Biochemist: The target is a DNA-binding protein from Pseudomonadota: MNKAILINTEMIERDLFERHGPMISDDALRIALGYRSMDAFRQALTRKTVPIPIFSVENRRGKYALVKDLAFWLAKQRNESIQ

The starting nanobody, numbered sequentially like the target, is: QGQLVESGGGLVQPGGSLRLSCADAGDLLKYSLLAWYRQAPGKERELVARIFFLGSTEYADFVKGRFTISRDNAKSTLYLQMNSLKPEDTAMYYCARIRTRIGGEPQEYWGQGTRVTVSA

Predicted starting complex, target first:
């Protein structure tokens, strides 16, 4: 895998971490993944088509992702758009 | 599709083990969302296991700890270790690379499959 994806991941992760901390959830997560609405995001969760690991925290509402996983996926999208 | 090649299927007795492999001539399996699916005769294709880019895994409920998905990024190869096989596991097994664009539906790239038969 080319080094550009790994370097871009580190840059994106740093920026996301500064804004959100280590985890991102709910509407911020939906927006970052590009779903047009929470309904679209919820449908993708039900169909298991969300492209990064999504988890819940025991006794807490909401769906979460690690910023590191999101950052890598975003970096990969950017790299593949050049093709 | 077209570049994924599954291997390792075969005939095995109940309780036996098989290791499936999926190779790609390109370096496309590295840093991708990958999955194994299976399809038994007369049934719909169903997810067996997924492995995400950074190594997190998910398994279908029927796996119950018997199968392990793994990836060797250096060799661009995906594996499915199947233990404690049951007749119900008889199916064609397919590897898939899944690409989901921002806000889009997943695009699935399938191999041709490898047959697993579990019978006495």

Structural biologist: Every structure and binding outcome here comes from computation rather than experiment.

Biochemist: D27T changes a CDR1 aspartate with no lasting target contact. Does this mutant hold on as well as the starting nanobody?

Structural biologist: Yes, about as well, by prediction. The threonine finds no steady partner either, which may explain the indifference. Binder R50 gains a hydrogen bond to the backbone of target V50, but the starting design remains the parent sequence.

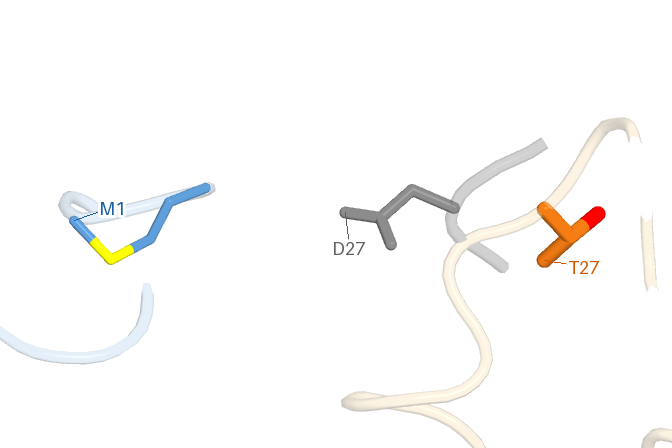
D27T near target M1, with the old side chain gray, the new one orange and the target blue. The close-ups each come from a single predicted structure, whose polar contacts are dashed; the discussion ignores those that don't recur across predictions.

Biochemist: Binder Y31, in CDR1, rests against target M1 and F72. How does binding shift, if at all, with Y31D?

Structural biologist: Predicted binding hardly shifts, so the edit is not kept. The aspartate only grazes target K76, while binder T100 gains a hydrogen bond to the backbone of target T49. The ring's packing seems dispensable or compensated.

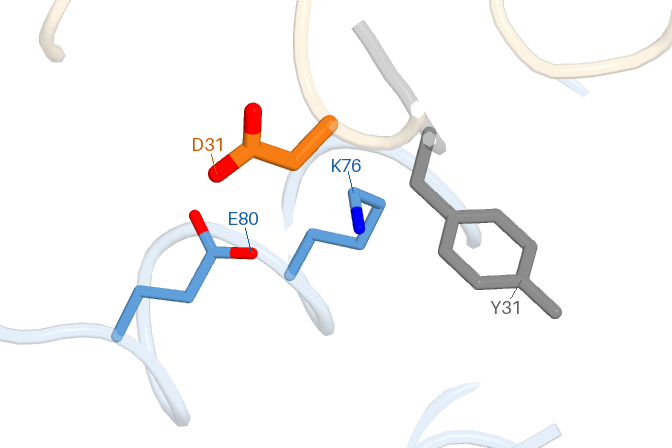
Y31D near target K76 and E80, with the old binder laid onto the new pose.

Biochemist: Binder L29 in CDR1 has no stable contact, while E105 in CDR3 forms a salt bridge with target R47. Verdict on L29S/E105G?

Structural biologist: Detrimental in the model, and no reliable bound arrangement emerges. Losing the charge pair, loosening CDR3 with glycine or disturbing CDR1 could each contribute.

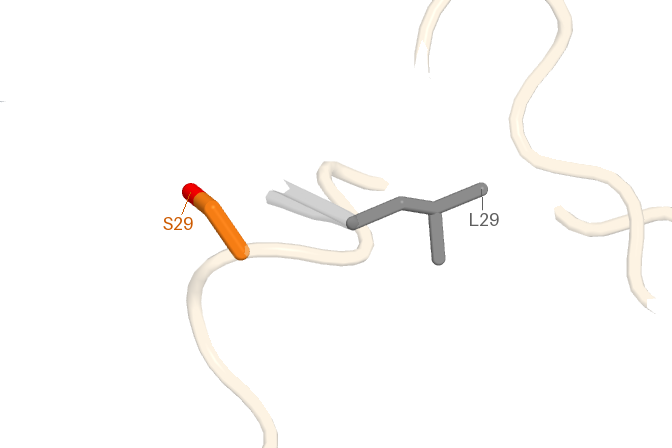
L29S, with no target residue close enough to be drawn.

Biochemist: Binder S56 in CDR2 brushes target P53, and binder I102 in CDR3 lies against target W73 and Q77. Does S56T/I102P improve binding, or is it a liability?

Structural biologist: It improves predicted binding and becomes the parent sequence. The threonine packs against target P53, and the proline keeps both of isoleucine's partners. An extra methyl group may fill space while proline stiffens the loop, but neither edit can take the credit alone.

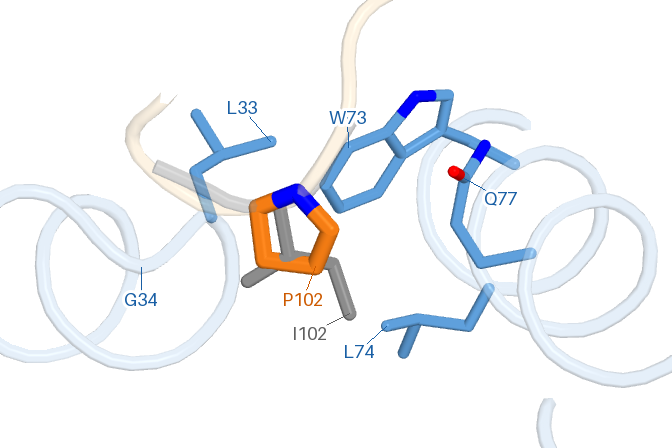
I102P among target L33, G34, W73, L74 and Q77.

Biochemist: In CDR2, L54 leans on target K68 and F72, and the new T56 on target P53. Tell me plainly whether L54N/T56V helps or harms.

Structural biologist: It harms predicted binding greatly, leaving no trustworthy pose. Asparagine puts a polar amide where leucine offers nonpolar packing, and valine removes threonine's hydroxyl. Either could be responsible.

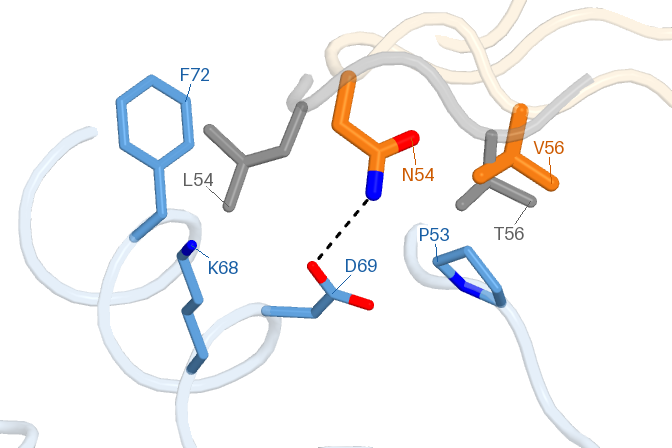
L54N/T56V beside target P53, K68, D69 and F72.

Biochemist: Binder Y31 now contacts target F72, and F53 in CDR2 meets target F72, W73 and K76. Is it correct to say that Y31R/F53I outperforms the parent sequence?

Structural biologist: No, it is predicted to underperform badly, and its placement is uncertain. Arginine might be repelled by target K76, or removing two aromatic rings together might cost too much packing.

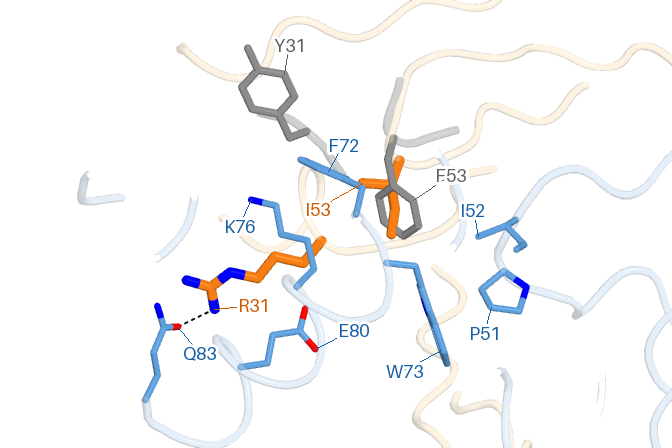
Y31R/F53I with target P51, I52, F72, W73, K76, E80 and Q83.

Biochemist: Binder S32 in CDR1 just reaches target K76. Does S32D hold onto the target as well as before?

Structural biologist: Yes, and even better in the model, so it joins the parent sequence. The aspartate forms a salt bridge with target K76, hydrogen-bonds to W73 and packs against P51. A carboxylate plausibly suits this spot, where lysine offers a positive charge and tryptophan a hydrogen-bond donor.

The pose also shifts. Framework L47 meets target K48, and binder T100 bonds to the backbone of target T49, while binder Y31, F53 and L54 leave target F72, W73 and K68, respectively.

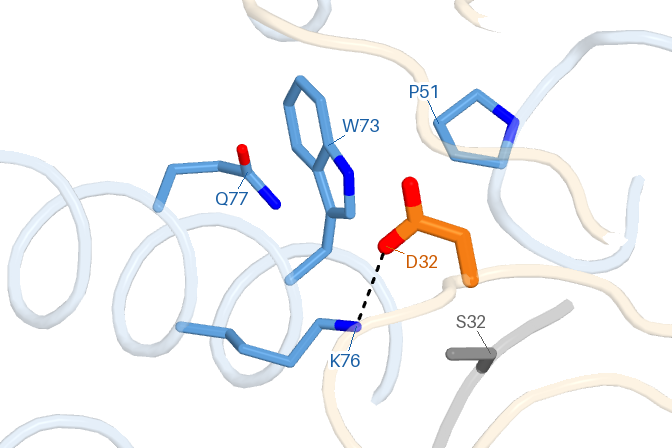
S32D with target P51, W73, K76 and Q77, the old binder laid onto the new pose.

Biochemist: The binder's L33, in CDR1, skims target K48 and V50. Which way does binding move, if at all, with L33Q?

Structural biologist: Downward, by prediction. Glutamine only brushes target P51, and the binder repositions. Despite some new packing elsewhere, binder Y31 loses a backbone hydrogen bond to target K76, and binder D32 and L47 lose their packing. Binder R99 also nears the like-charged target K76, so the damage may be indirect.

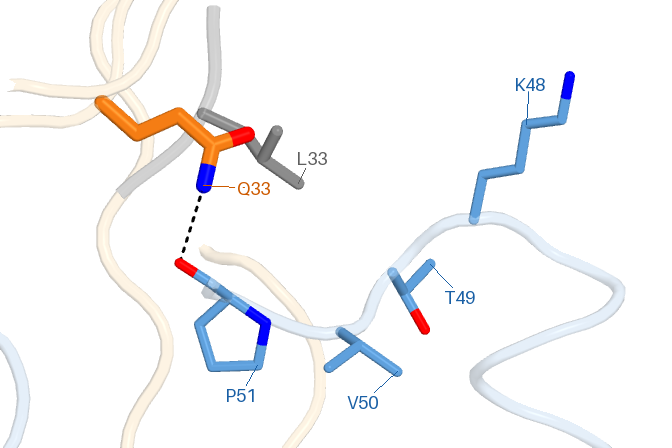
L33Q beside target K48, T49, V50 and P51.

Biochemist: Binder G103 in CDR3 shares a backbone-to-backbone hydrogen bond with target G34. What is the verdict on G103S?

Structural biologist: Neutral in the prediction, so the parent sequence stays. Serine makes only glancing contact with target G34, and binder T100 and P102 lose their contacts with target W73. The contacts don't explain why this costs so little.

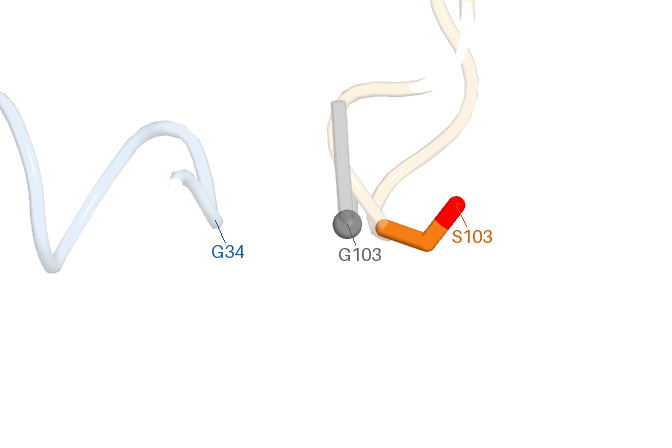
G103S next to target G34.

Biochemist: Binder L33 lightly touches target K48 and V50, as R101 in CDR3 does target W73 and Q77. Is L33A/R101F an improvement or a liability?

Structural biologist: A large predicted liability. Alanine has no steady contact, and phenylalanine merely grazes the arginine's partners. Some contacts appear elsewhere, but target K76 loses both its salt bridge with binder D32 and its packing with binder F53. One or both replaced residues may help position the loops.

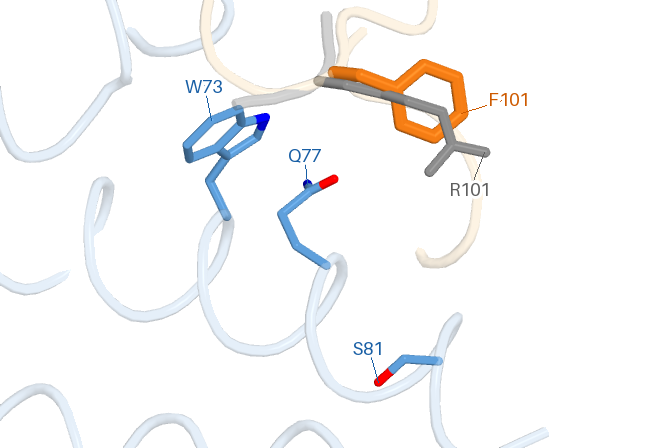
R101F near target W73, Q77 and S81.

Biochemist: Binder R99 in CDR3 makes a salt bridge with target E80. Does R99Y help or harm?

Structural biologist: It harms modelled binding. Tyrosine finds no lasting partner, and the likely cost is the charge pairing, which a neutral ring cannot supply.

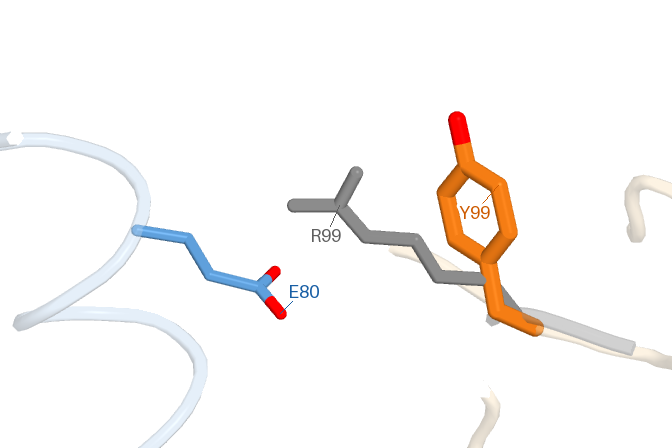
R99Y near target E80.

Biochemist: Binder T100 in CDR3 sits against target P51, hydrogen-bonds to the backbone of target T49, and uses its own backbone to bond with target W73. Does T100W outperform the parent sequence?

Structural biologist: No, it is predicted to fall far short, with no dependable pose. The indole is probably too bulky for a site that fits threonine closely.

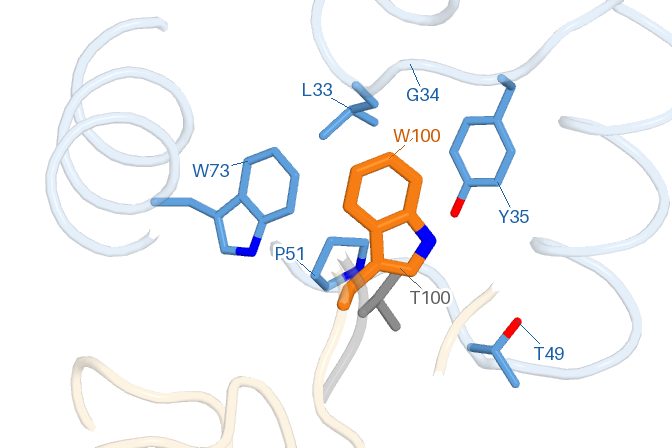
T100W among target L33, G34, Y35, T49, P51 and W73.

Biochemist: T100F replaces that same threonine, with its links to target T49, P51 and W73. Does this mutant hold on as well?

Structural biologist: No, its predicted hold is far weaker. The ring lies against target T49 and P51, but both hydrogen bonds disappear, and binder L47, P102 and P106 lose packing. Nonpolar bulk apparently cannot replace threonine's fit.

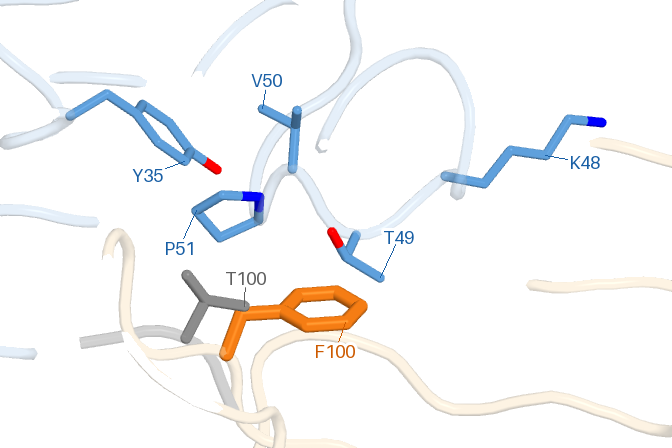
T100F with target Y35, K48, T49, V50 and P51.

Biochemist: Binder D32 engages target P51, W73 and K76. How does binding respond to D32I?

Structural biologist: It shifts downward in the model. Isoleucine makes no stable contact, and the pose moves, restoring some aromatic packing by binder Y31 and F53 but separating binder L47 from target K48. Since serine also does less well here, the carboxylate probably matters.

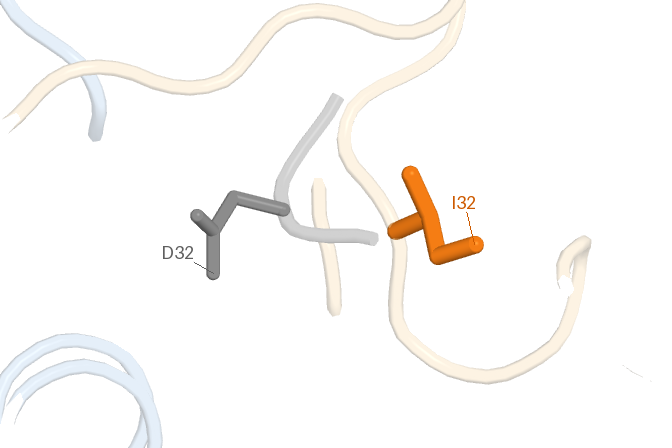
D32I, with the old binder laid onto the new pose and no target residue close enough to be drawn.

Biochemist: Binder F53 now rests on target F72 and K76. Verdict on F53I alone?

Structural biologist: Beneficial, by prediction, and it enters the parent sequence. Isoleucine keeps the same partners, so the contacts don't explain the gain, though a smaller, branched side chain may fit better. This casts suspicion on the arginine in Y31R/F53I, but that mutant also lacks binder D32, so the comparison is imperfect.

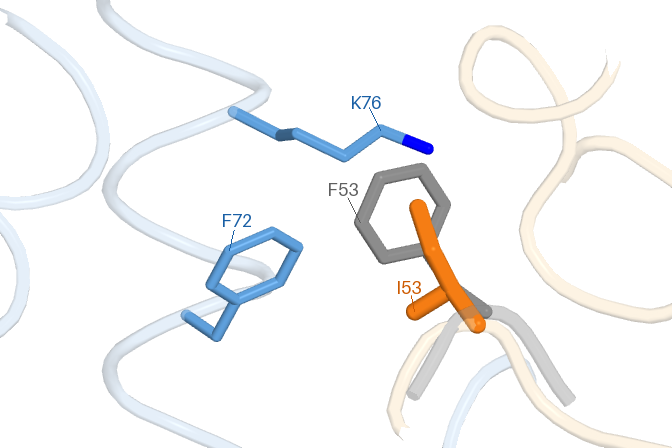
F53I against target F72 and K76.

Biochemist: Binder T100 still contacts target T49, P51 and W73. Does T100N improve binding, or is it a liability?

Structural biologist: It's a severe liability in the model. Asparagine keeps the contacts with target T49 and P51 and adds a hydrogen bond to target Y35. However, the bond to target W73 goes, as does binder Y31's backbone bond to target K76. Together with the aromatic mutants, this suggests that the site needs threonine's compact, branched shape, and that polarity alone is insufficient.

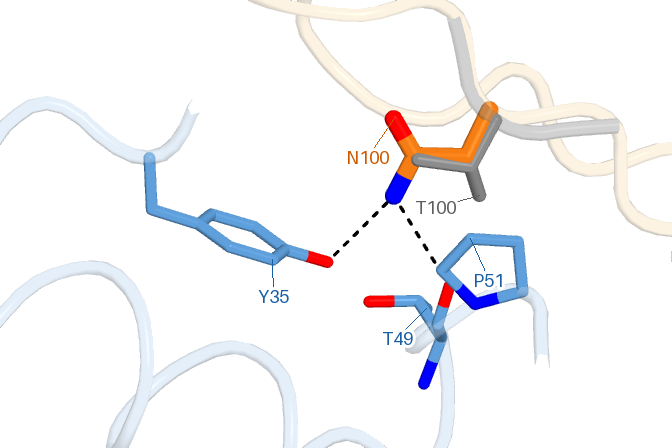
T100N beside target Y35, T49 and P51.

Biochemist: Binder D32 meets target P51, W73 and K76, while binder L54 lies on target F72. Does D32S/L54T help or harm?

Structural biologist: It does great harm to predicted binding. Serine has no steady partner, and threonine contacts target D69 instead of F72. Binder Y31 and T100 lose their backbone hydrogen bonds, although Y31 gains packing. Losing the carboxylate probably contributes, but the leucine's share cannot be separated.

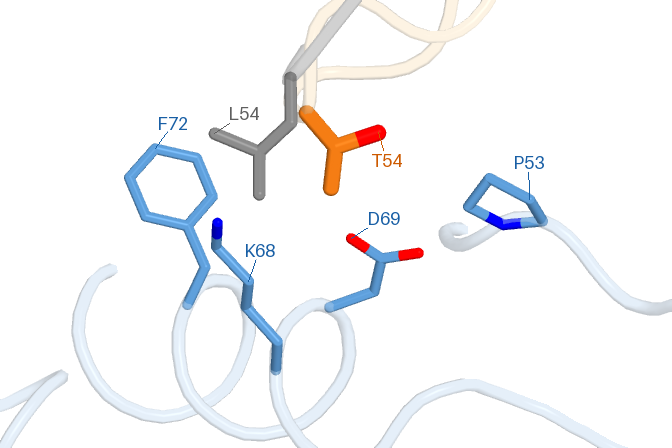
L54T near target P53, K68, D69 and F72.

Biochemist: In CDR2, F52 covers target P51, I52 and P53, alongside binder L54 on target F72. Would you say F52V/L54N outperforms the parent sequence?

Structural biologist: No, it is expected to underperform by a wide margin, and no convincing complex emerges. Both edits remove nonpolar surface, which probably undermines CDR2's packing, though neither is examined alone.

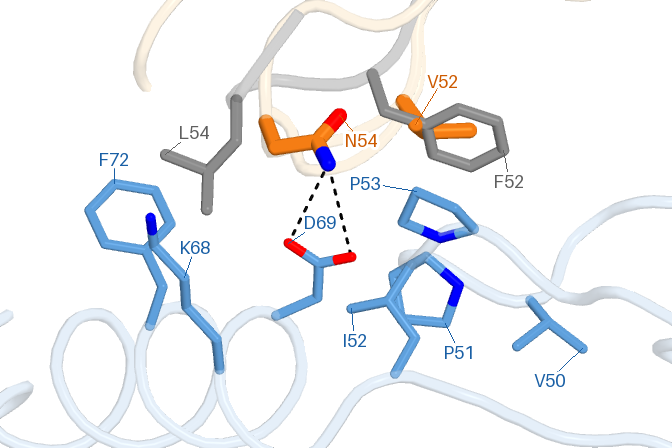
F52V/L54N with target V50, P51, I52, P53, K68, D69 and F72.

Biochemist: Which design ranks best overall?

Structural biologist: The one carrying S32D/F53I/S56T/I102P. It is predicted to bind far better than the start, with moderate confidence in the modelled interface. Its sequence is: QGQLVESGGGLVQPGGSLRLSCADAGDLLKYDLLAWYRQAPGKERELVARIFILGTTEYADFVKGRFTISRDNAKSTLYLQMNSLKPEDTAMYYCARIRTRPGGEPQEYWGQGTRVTVSA

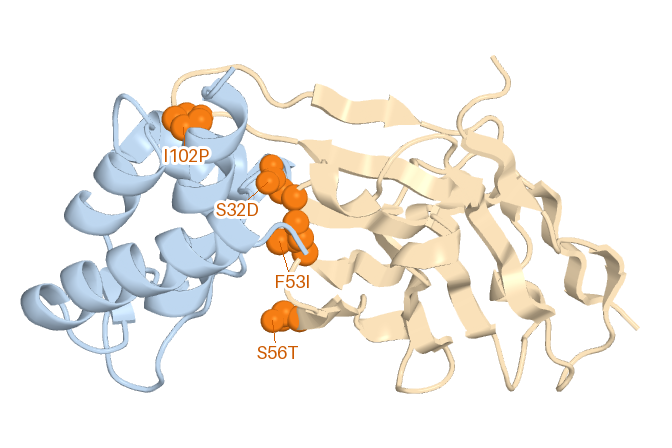
The whole final complex, with the target pale blue, the binder pale orange and side chains that differ from the start as orange spheres.

Biochemist: So what does this target want from a binder?

Structural biologist: The predictions favor complementary charges along a target helix: aspartate at binder position 32 for target K76 and W73, and arginine at 99 for target E80. They strongly favor threonine at binder position 100, fitted between target T49, P51 and W73.

In CDR2 they favor nonpolar packing, with isoleucine at 53 against target F72 and K76. Paired edits give less direct support to binder F52 and T56 on the target loop around P53, binder L54 on target F72, and binder P102 on target W73 and Q77.

Binder positions 27, 31 and 103 tolerate the single edits tried. The predictions argue against removing the charges at 32 or 99, putting aromatics or asparagine at 100, stripping nonpolar surface from CDR2, or assuming that a lightly contacting residue such as binder L33 is free to change.